User: The target is a bacterial DUF6984 domain-containing protein: MPRFLTPDEVSLIHRLLPETTELSERLLKDLALAQVEDVEVVGFGGVVFLSSTTQLFGSDIATAMLADADGVPVRVTLCLDNHDQLFELELCKVDFSPIIGVDLRSAFSEH

My starting minibinder is: SETEVSRKIYYVQRMIDGVGSFVSPALVDRFEKVVTEVYEEGNDDYEDLGDRLDDIFDALQEVAAARRAAEARAAQ

Here is the predicted structure of the unmutated complex.
Amino acid sequence: MPRFLTPDEVSLIHRLLPETTELSERLLKDLALAQVEDVEVVGFGGVVFLSSTTQLFGSDIATAMLADADGVPVRVTLCLDNHDQLFELELCKVDFSPIIGVDLRSAFSEH
Amino acid sequence: SETEVSRKIYYVQRMIDGVGSFVSPALVDRFEKVVTEVYEEGNDDYEDLGDRLDDIFDALQEVAAARRAAEARAAQ
Repeated sequence: MPRFLTPDEVSLIHRLLPETTELSERLLKDLALAQVEDVEVVGFGGVVFLSSTTQLFGSDIATAMLADADGVPVRVTLCLDNHDQLFELELCKVDFSPIIGVDLRSAFSEH
Repeated sequence: SETEVSRKIYYVQRMIDGVGSFVSPALVDRFEKVVTEVYEEGNDDYEDLGDRLDDIFDALQEVAAARRAAEARAAQ
């Protein structure tokens, strides 16, 4: 089901992006109208960014560490497609067990 | 779709990187063949590619579960 980003997801993306690049400024403006769907892949979470055009994976542009409710680390990655448009805000639990619940507002850890 | 296949390739790559030495070379070879077919050879049978990637992902999940079980036994 397509939806807009939640405030917590928008805030997380803001925290991931460097503040002063042209790329970061453009991506942050794109968030307001972005349509997303939840990731439903075991061990993974976050959202995929929907597009009317074909998207291929391009690059990872930011990464940070959070934790799941069970204490297992979760790597957060912001990905762009092959046209430098938003592709995915990926949560990846490092042991690939099912994600229970990640507080997106929590401080990034040093893992 | 091509987008869905690209996303599945990404998830499988993440799992291979994360599961590490528990992954058999044969499983890595199966994955690399799919990647070559998609990005270098222009295979557009996205249903077949998706099914193959799903099978590889499922195999990797079994490896990850076995790793977790082995680590739990070692901690006893």

Where does it sit?

Expert: Binder helices 1 and 3 cover target strands and loops bearing acidic Asp60, Glu88 and Glu90 and hydrophobic Val41, Phe44 and Phe96. All structures and effects here are a model's predictions, unverified by experiment.

User: Binder Glu2 rests against target Thr54 and Leu56. Does Glu2→His help or hurt?

Expert: Neither, as predicted. Histidine keeps both contacts, suggesting that the charge matters little. The parent sequence stays.

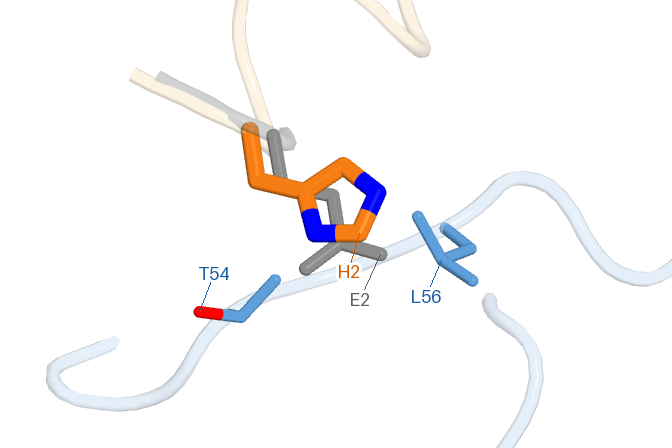
Glu2→His beside target Thr54 and Leu56, with the old side chain gray, the new orange and the target blue. Here and below, any dashes link polar atoms that lie close in one sampled model; the discussion ignores those that don't recur across predictions.

User: Binder Arg14 touches target Phe44 and forms salt bridges with Asp60 and Glu90. Is Arg14→Ser worth it?

Expert: Probably, yes. A gain in binding is predicted, so this becomes the parent sequence. Serine touches Phe44 and hydrogen-bonds to Glu90, but the bridges go, as does binder Tyr10's bond to Glu90. The contacts don't explain the gain.

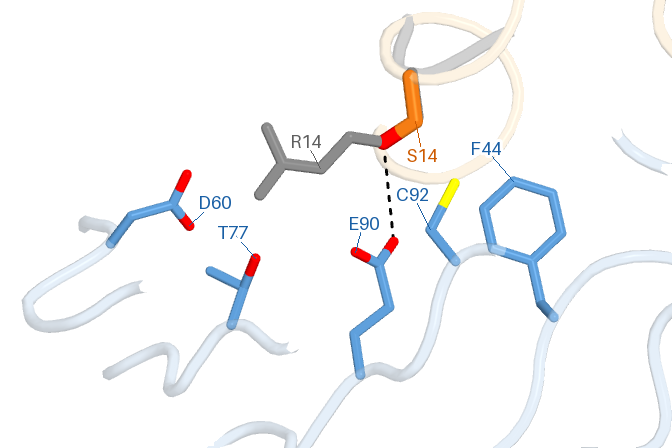
Arg14→Ser near target Phe44, Asp60 and Glu90.

User: Binder Arg7 and Tyr11 both bond to target Glu88, while binder Met15 touches target Phe44 and Phe96. Evaluate Arg7→Lys + Tyr11→Asp + Met15→Val: better, worse or equivalent?

Expert: A far worse binder in the model, with no reliable placement. Aspartate may be repelled by Glu88, though no single change can be blamed.

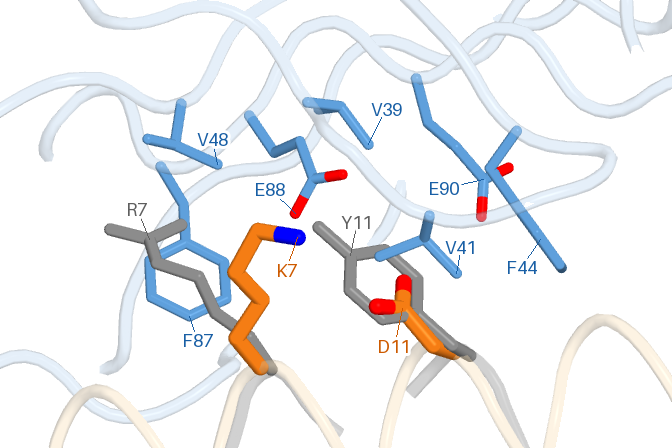
Arg7→Lys + Tyr11→Asp overlaid on the parent's pose, near target Phe44, Phe87 and Glu88.

User: Binder Gln61 hydrogen-bonds to the target backbone at Val42 and Phe96. What's Gln61→Ile likely to do to binding?

Expert: It is predicted to diminish it. Isoleucine leans on Val42, but its side chain cannot hydrogen-bond, which probably accounts for the loss.

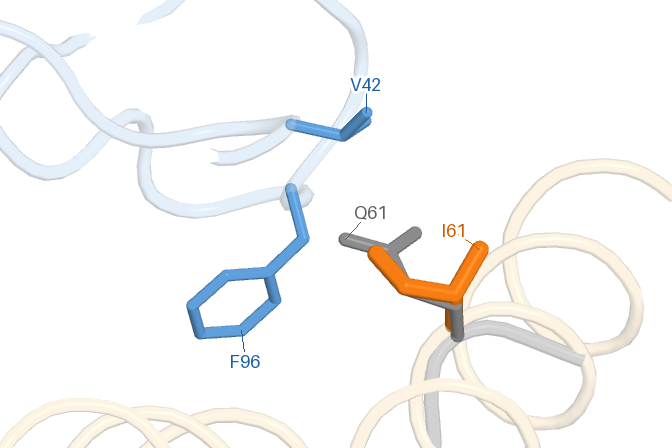
Gln61→Ile with target Val42 and Phe96.

User: Binder Arg7 bonds to target Glu88 and the backbone of Phe49 and Phe87; binder Tyr11 meets target Val41, Phe44 and Glu88. True or false: Arg7→Val + Tyr11→Trp strengthens binding.

Expert: False; predicted binding gets much weaker. Tryptophan keeps tyrosine's contacts and adds target Val39, whereas valine loses all of arginine's polar bonds, making it the likelier cause.

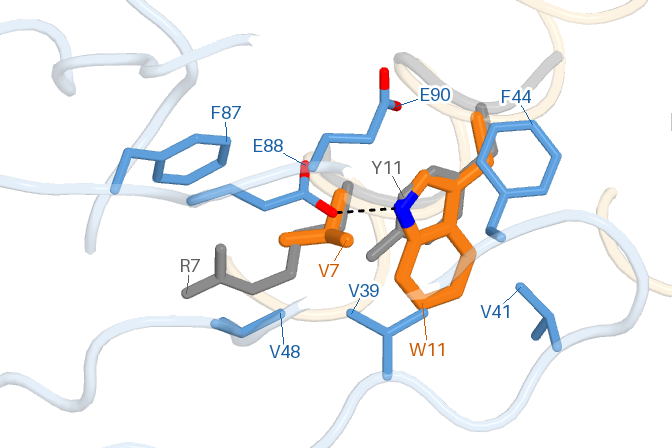
Arg7→Val + Tyr11→Trp near target Val39, Phe87 and Glu88.

User: Binder Glu2 touches target Thr54 and Leu56; binder Tyr10 lies against target Phe57, Cys79 and Glu90 and hydrogen-bonds to Asp60. Would Glu2→Ser + Tyr10→Lys bind any differently from the parent sequence?

Expert: Yes, more strongly by prediction, and both changes carry forward. Serine only grazes the target, while lysine forms salt bridges with Asp60 and Glu90. A positive charge plausibly suits this acidic patch, though neither change is tested alone.

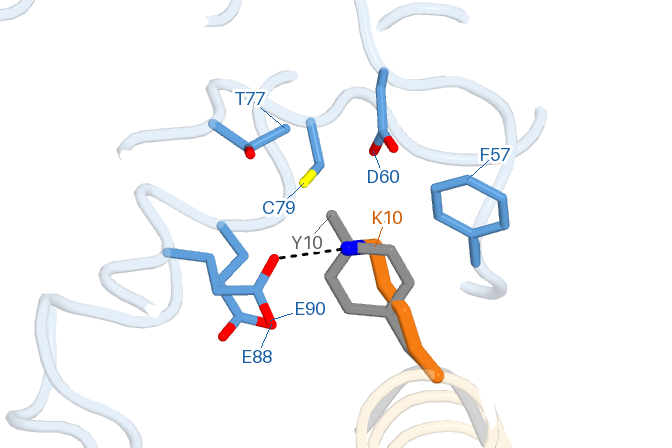
Tyr10→Lys among target Phe57, Asp60, Cys79 and Glu90.

User: Binder Tyr11 and the binder's own Phe57 both cover target Val41 and Phe44. Does Tyr11→Asn + Phe57→Leu help or hurt?

Expert: Hurts, according to the model. Asparagine hardly reaches the target, leucine keeps only Val41, and binder Arg7 loses its bridge to target Glu88. The smaller side chains probably leave the hydrophobic patch poorly covered.

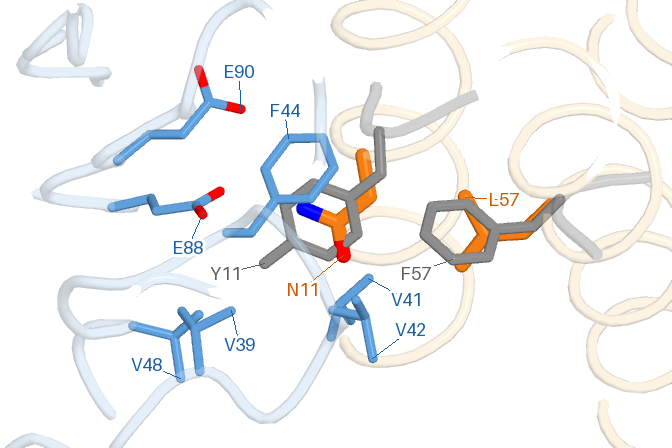
Tyr11→Asn + Phe57→Leu near target Val41, Phe44 and Glu88.

User: Binder Arg7 pairs with target Glu88, while binder Gly18 skims target Phe96 and binder Gln61 bonds to its backbone. I'm thinking about Arg7→Glu + Gly18→Lys + Gln61→Asn. Worth it?

Expert: Probably not; binding is predicted to fall sharply, and the mutant has no dependable docked position. Repulsion between the new glutamate and Glu88 is plausible, but the other changes may contribute.

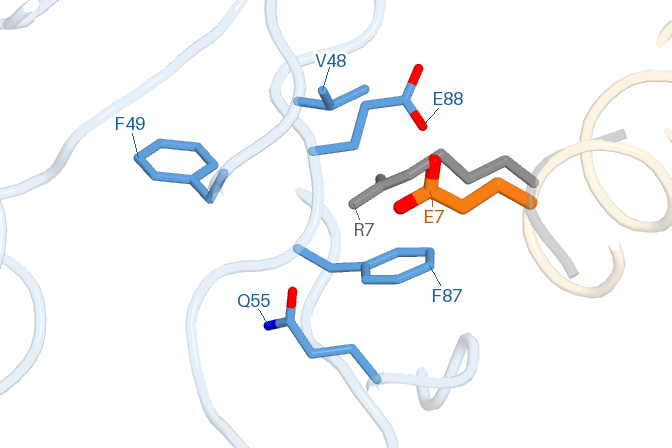
Arg7→Glu overlaid on the parent's pose, near target Phe87 and Glu88.

User: Binder Phe57 sits on target Val41 and Phe44. Evaluate Phe57→Leu alone: better, worse or equivalent?

Expert: Equivalent, as computed, so phenylalanine stays. Leucine just brushes Val41, and binder Arg7 again loses its salt bridge. That this is tolerated points to Tyr11→Asn as the main cost in the earlier pair.

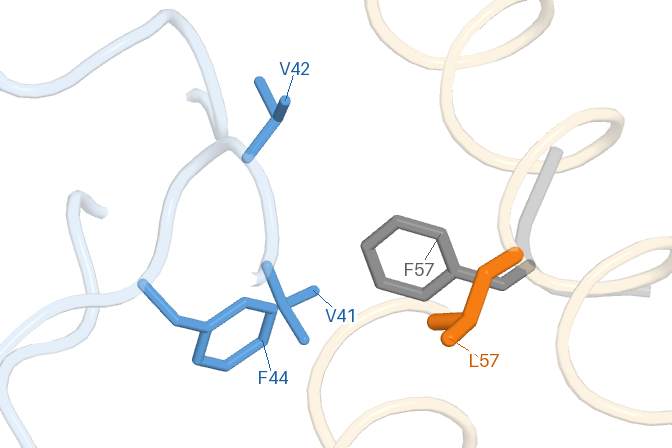
Phe57→Leu beside target Val41, Val42 and Phe44.

User: Besides making polar bonds, binder Arg7 lies along target Val48 and Phe87. What's Arg7→Pro likely to do?

Expert: Greatly diminish predicted binding. Proline still touches both, but the polar bonds vanish, the binder shifts, and its Thr3 leaves target Gln55. Proline may also distort the helix.

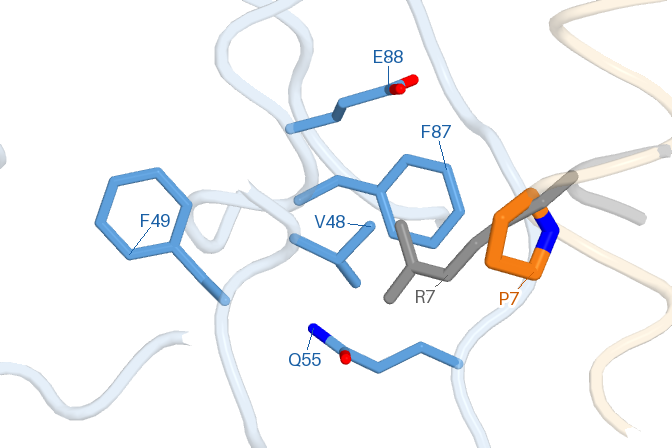
Arg7→Pro near target Val48, Gln55 and Phe87.

User: Binder Ser2 grazes target Thr54 and Leu56, and binder Arg7 holds target Glu88 and nearby backbone. True or false: Ser2→Ala + Arg7→Phe strengthens binding.

Expert: False; modelled binding is far weaker. Alanine remains peripheral, and phenylalanine meets target Val48, Phe87 and Glu88 without polar bonds. Bulk alone apparently cannot replace arginine.

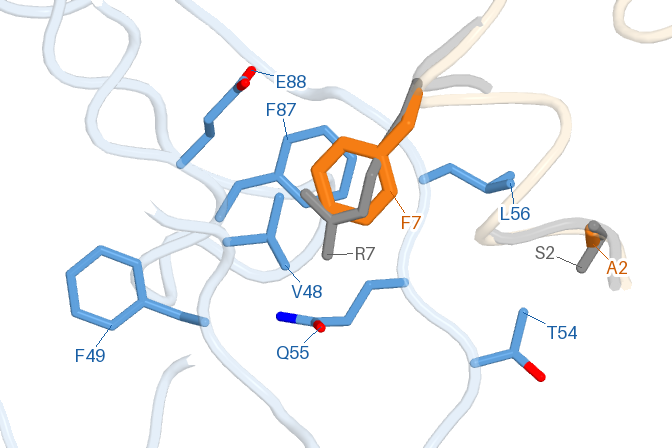
Ser2→Ala + Arg7→Phe near target Thr54, Leu56, Phe87 and Glu88.

User: Back to binder Phe57, on target Val41 and Phe44. Would Phe57→Trp bind any differently?

Expert: Yes, much more weakly, the model predicts. Tryptophan keeps both contacts, but binder Gln61 loses its bonds to the target backbone. The larger ring may crowd this neighbor, one helical turn away.

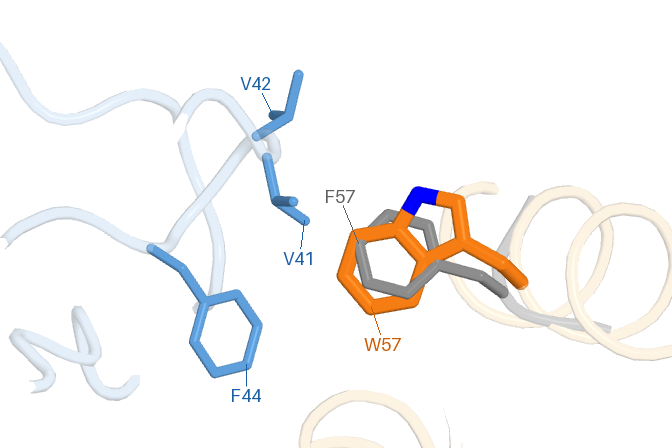
Phe57→Trp beside target Val41, Val42 and Phe44.

User: Binder Val19 touches target Phe96. Does Val19→Leu help or hurt?

Expert: Helps, by prediction, and it joins the parent sequence. Leucine touches the same ring, and its longer reach may give a snugger fit.

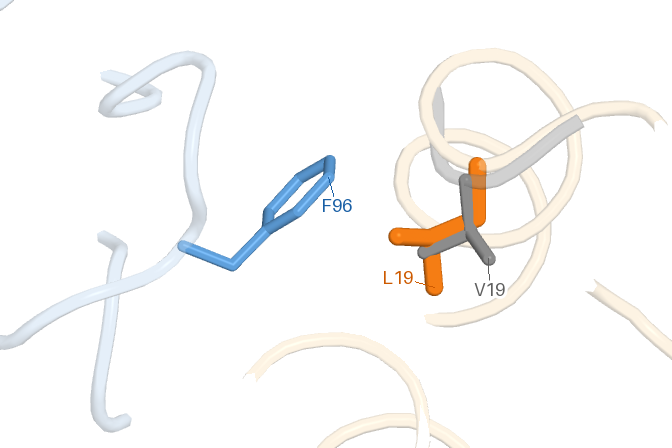
Val19→Leu beside target Phe96.

User: Binder Tyr11 hydrogen-bonds to target Glu88; binder Leu19 and Ala64 contact target Phe96. Is Tyr11→Phe + Leu19→Ser + Ala64→Gly worth it?

Expert: Probably not; a large drop in binding is expected. Phenylalanine retains the packing without the hydrogen bond, serine scarcely reaches Phe96, and glycine makes no lasting contact. Each loss could contribute.

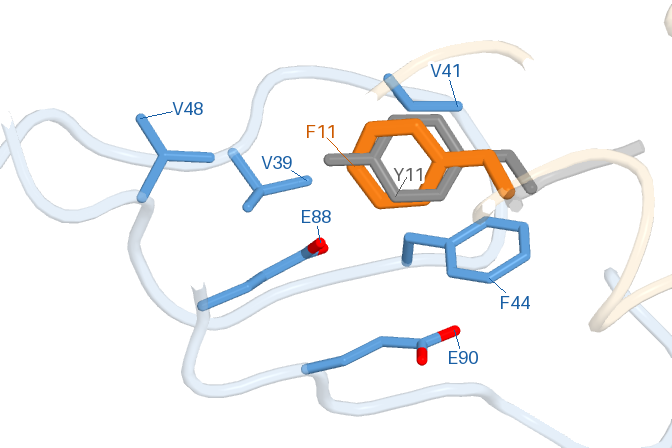
Tyr11→Phe near target Val41, Phe44 and Glu88.

User: Binder Ser2 skims target Thr54 and Leu56, and binder Met15 and Phe57 share target Phe44. Evaluate Ser2→Phe + Met15→Leu + Phe57→Met.

Expert: A worse binder, as modelled. Phenylalanine settles against Thr54 and Leu56, and leucine keeps Met15's contacts, but binder Met57 loses Phe44 and binder Gln61 its bond to target Phe96. A looser helix 3 may be responsible.

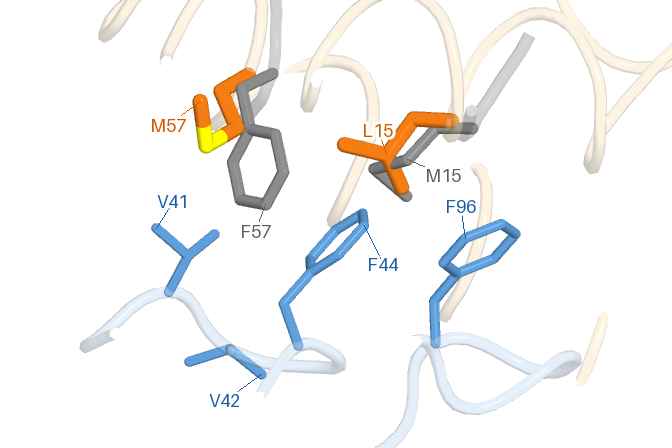
Met15→Leu + Phe57→Met near target Val41, Phe44 and Phe96.

User: Binder Leu19 rests on target Phe96. What's Leu19→Phe likely to do?

Expert: Diminish binding, the model suggests. The contact persists, so the cause is unclear; perhaps a rigid ring fits less well than leucine.

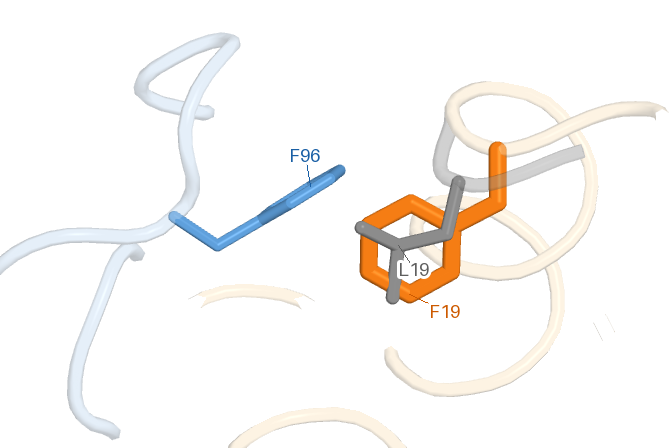
Leu19→Phe beside target Phe96.

User: Binder Ser2 grazes target Thr54 and Leu56, binder Ser14 touches target Phe44, and Phe22, in a binder loop, has no stable target contact. True or false: Ser2→Glu + Ser14→Arg + Phe22→Trp strengthens binding.

Expert: True, predicted binding improves, and all three are kept. Glutamate regains its packing, arginine bridges target Asp60 and Glu90, and binder Lys10 switches from Asp60 to target Glu88. Tryptophan stays off the interface. Serine wins at position 14 alongside Tyr10, so arginine's value may depend on Lys10, but this mutant cannot separate the three changes.

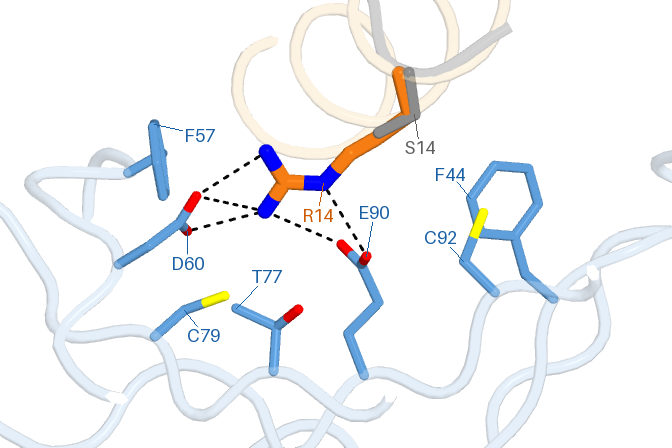
Ser14→Arg near target Phe44, Asp60 and Glu90.

User: Which sequence ranks best overall?

Expert: That last mutant: SETEVSRKIKYVQRMIDGLGSWVSPALVDRFEKVVTEVYEEGNDDYEDLGDRLDDIFDALQEVAAARRAAEARAAQ

It differs from the start by Tyr10→Lys + Val19→Leu + Phe22→Trp and is predicted to bind far better, with a confidently modelled interface.

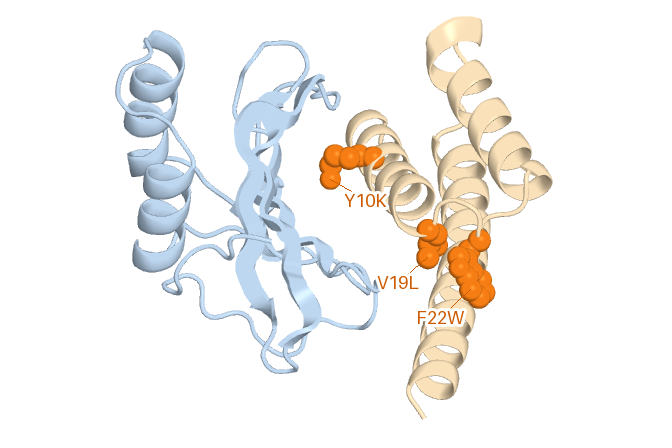
The final complex, with the target pale blue, the binder pale orange and side chains that differ from the start as orange spheres.

User: What does this target want from a binder?

Expert: The predictions favor positive charge facing target Asp60, Glu88 and Glu90. Binder Arg7 supplies it while also bonding to target backbone, and Lys10 pairs with the acids. Position 14 takes serine or arginine, seemingly depending on context.

Over target Val41, Phe44 and Phe96, they favor well-fitted hydrophobic side chains: binder Tyr11, which also bonds to Glu88, Met15, leucine at 19, and phenylalanine or leucine at 57. Binder Gln61 adds an amide for backbone hydrogen bonds, while position 2 looks tolerant.

They argue against replacing Arg7, shrinking Tyr11, putting isoleucine at 61, or enlarging 19 to phenylalanine or 57 to tryptophan.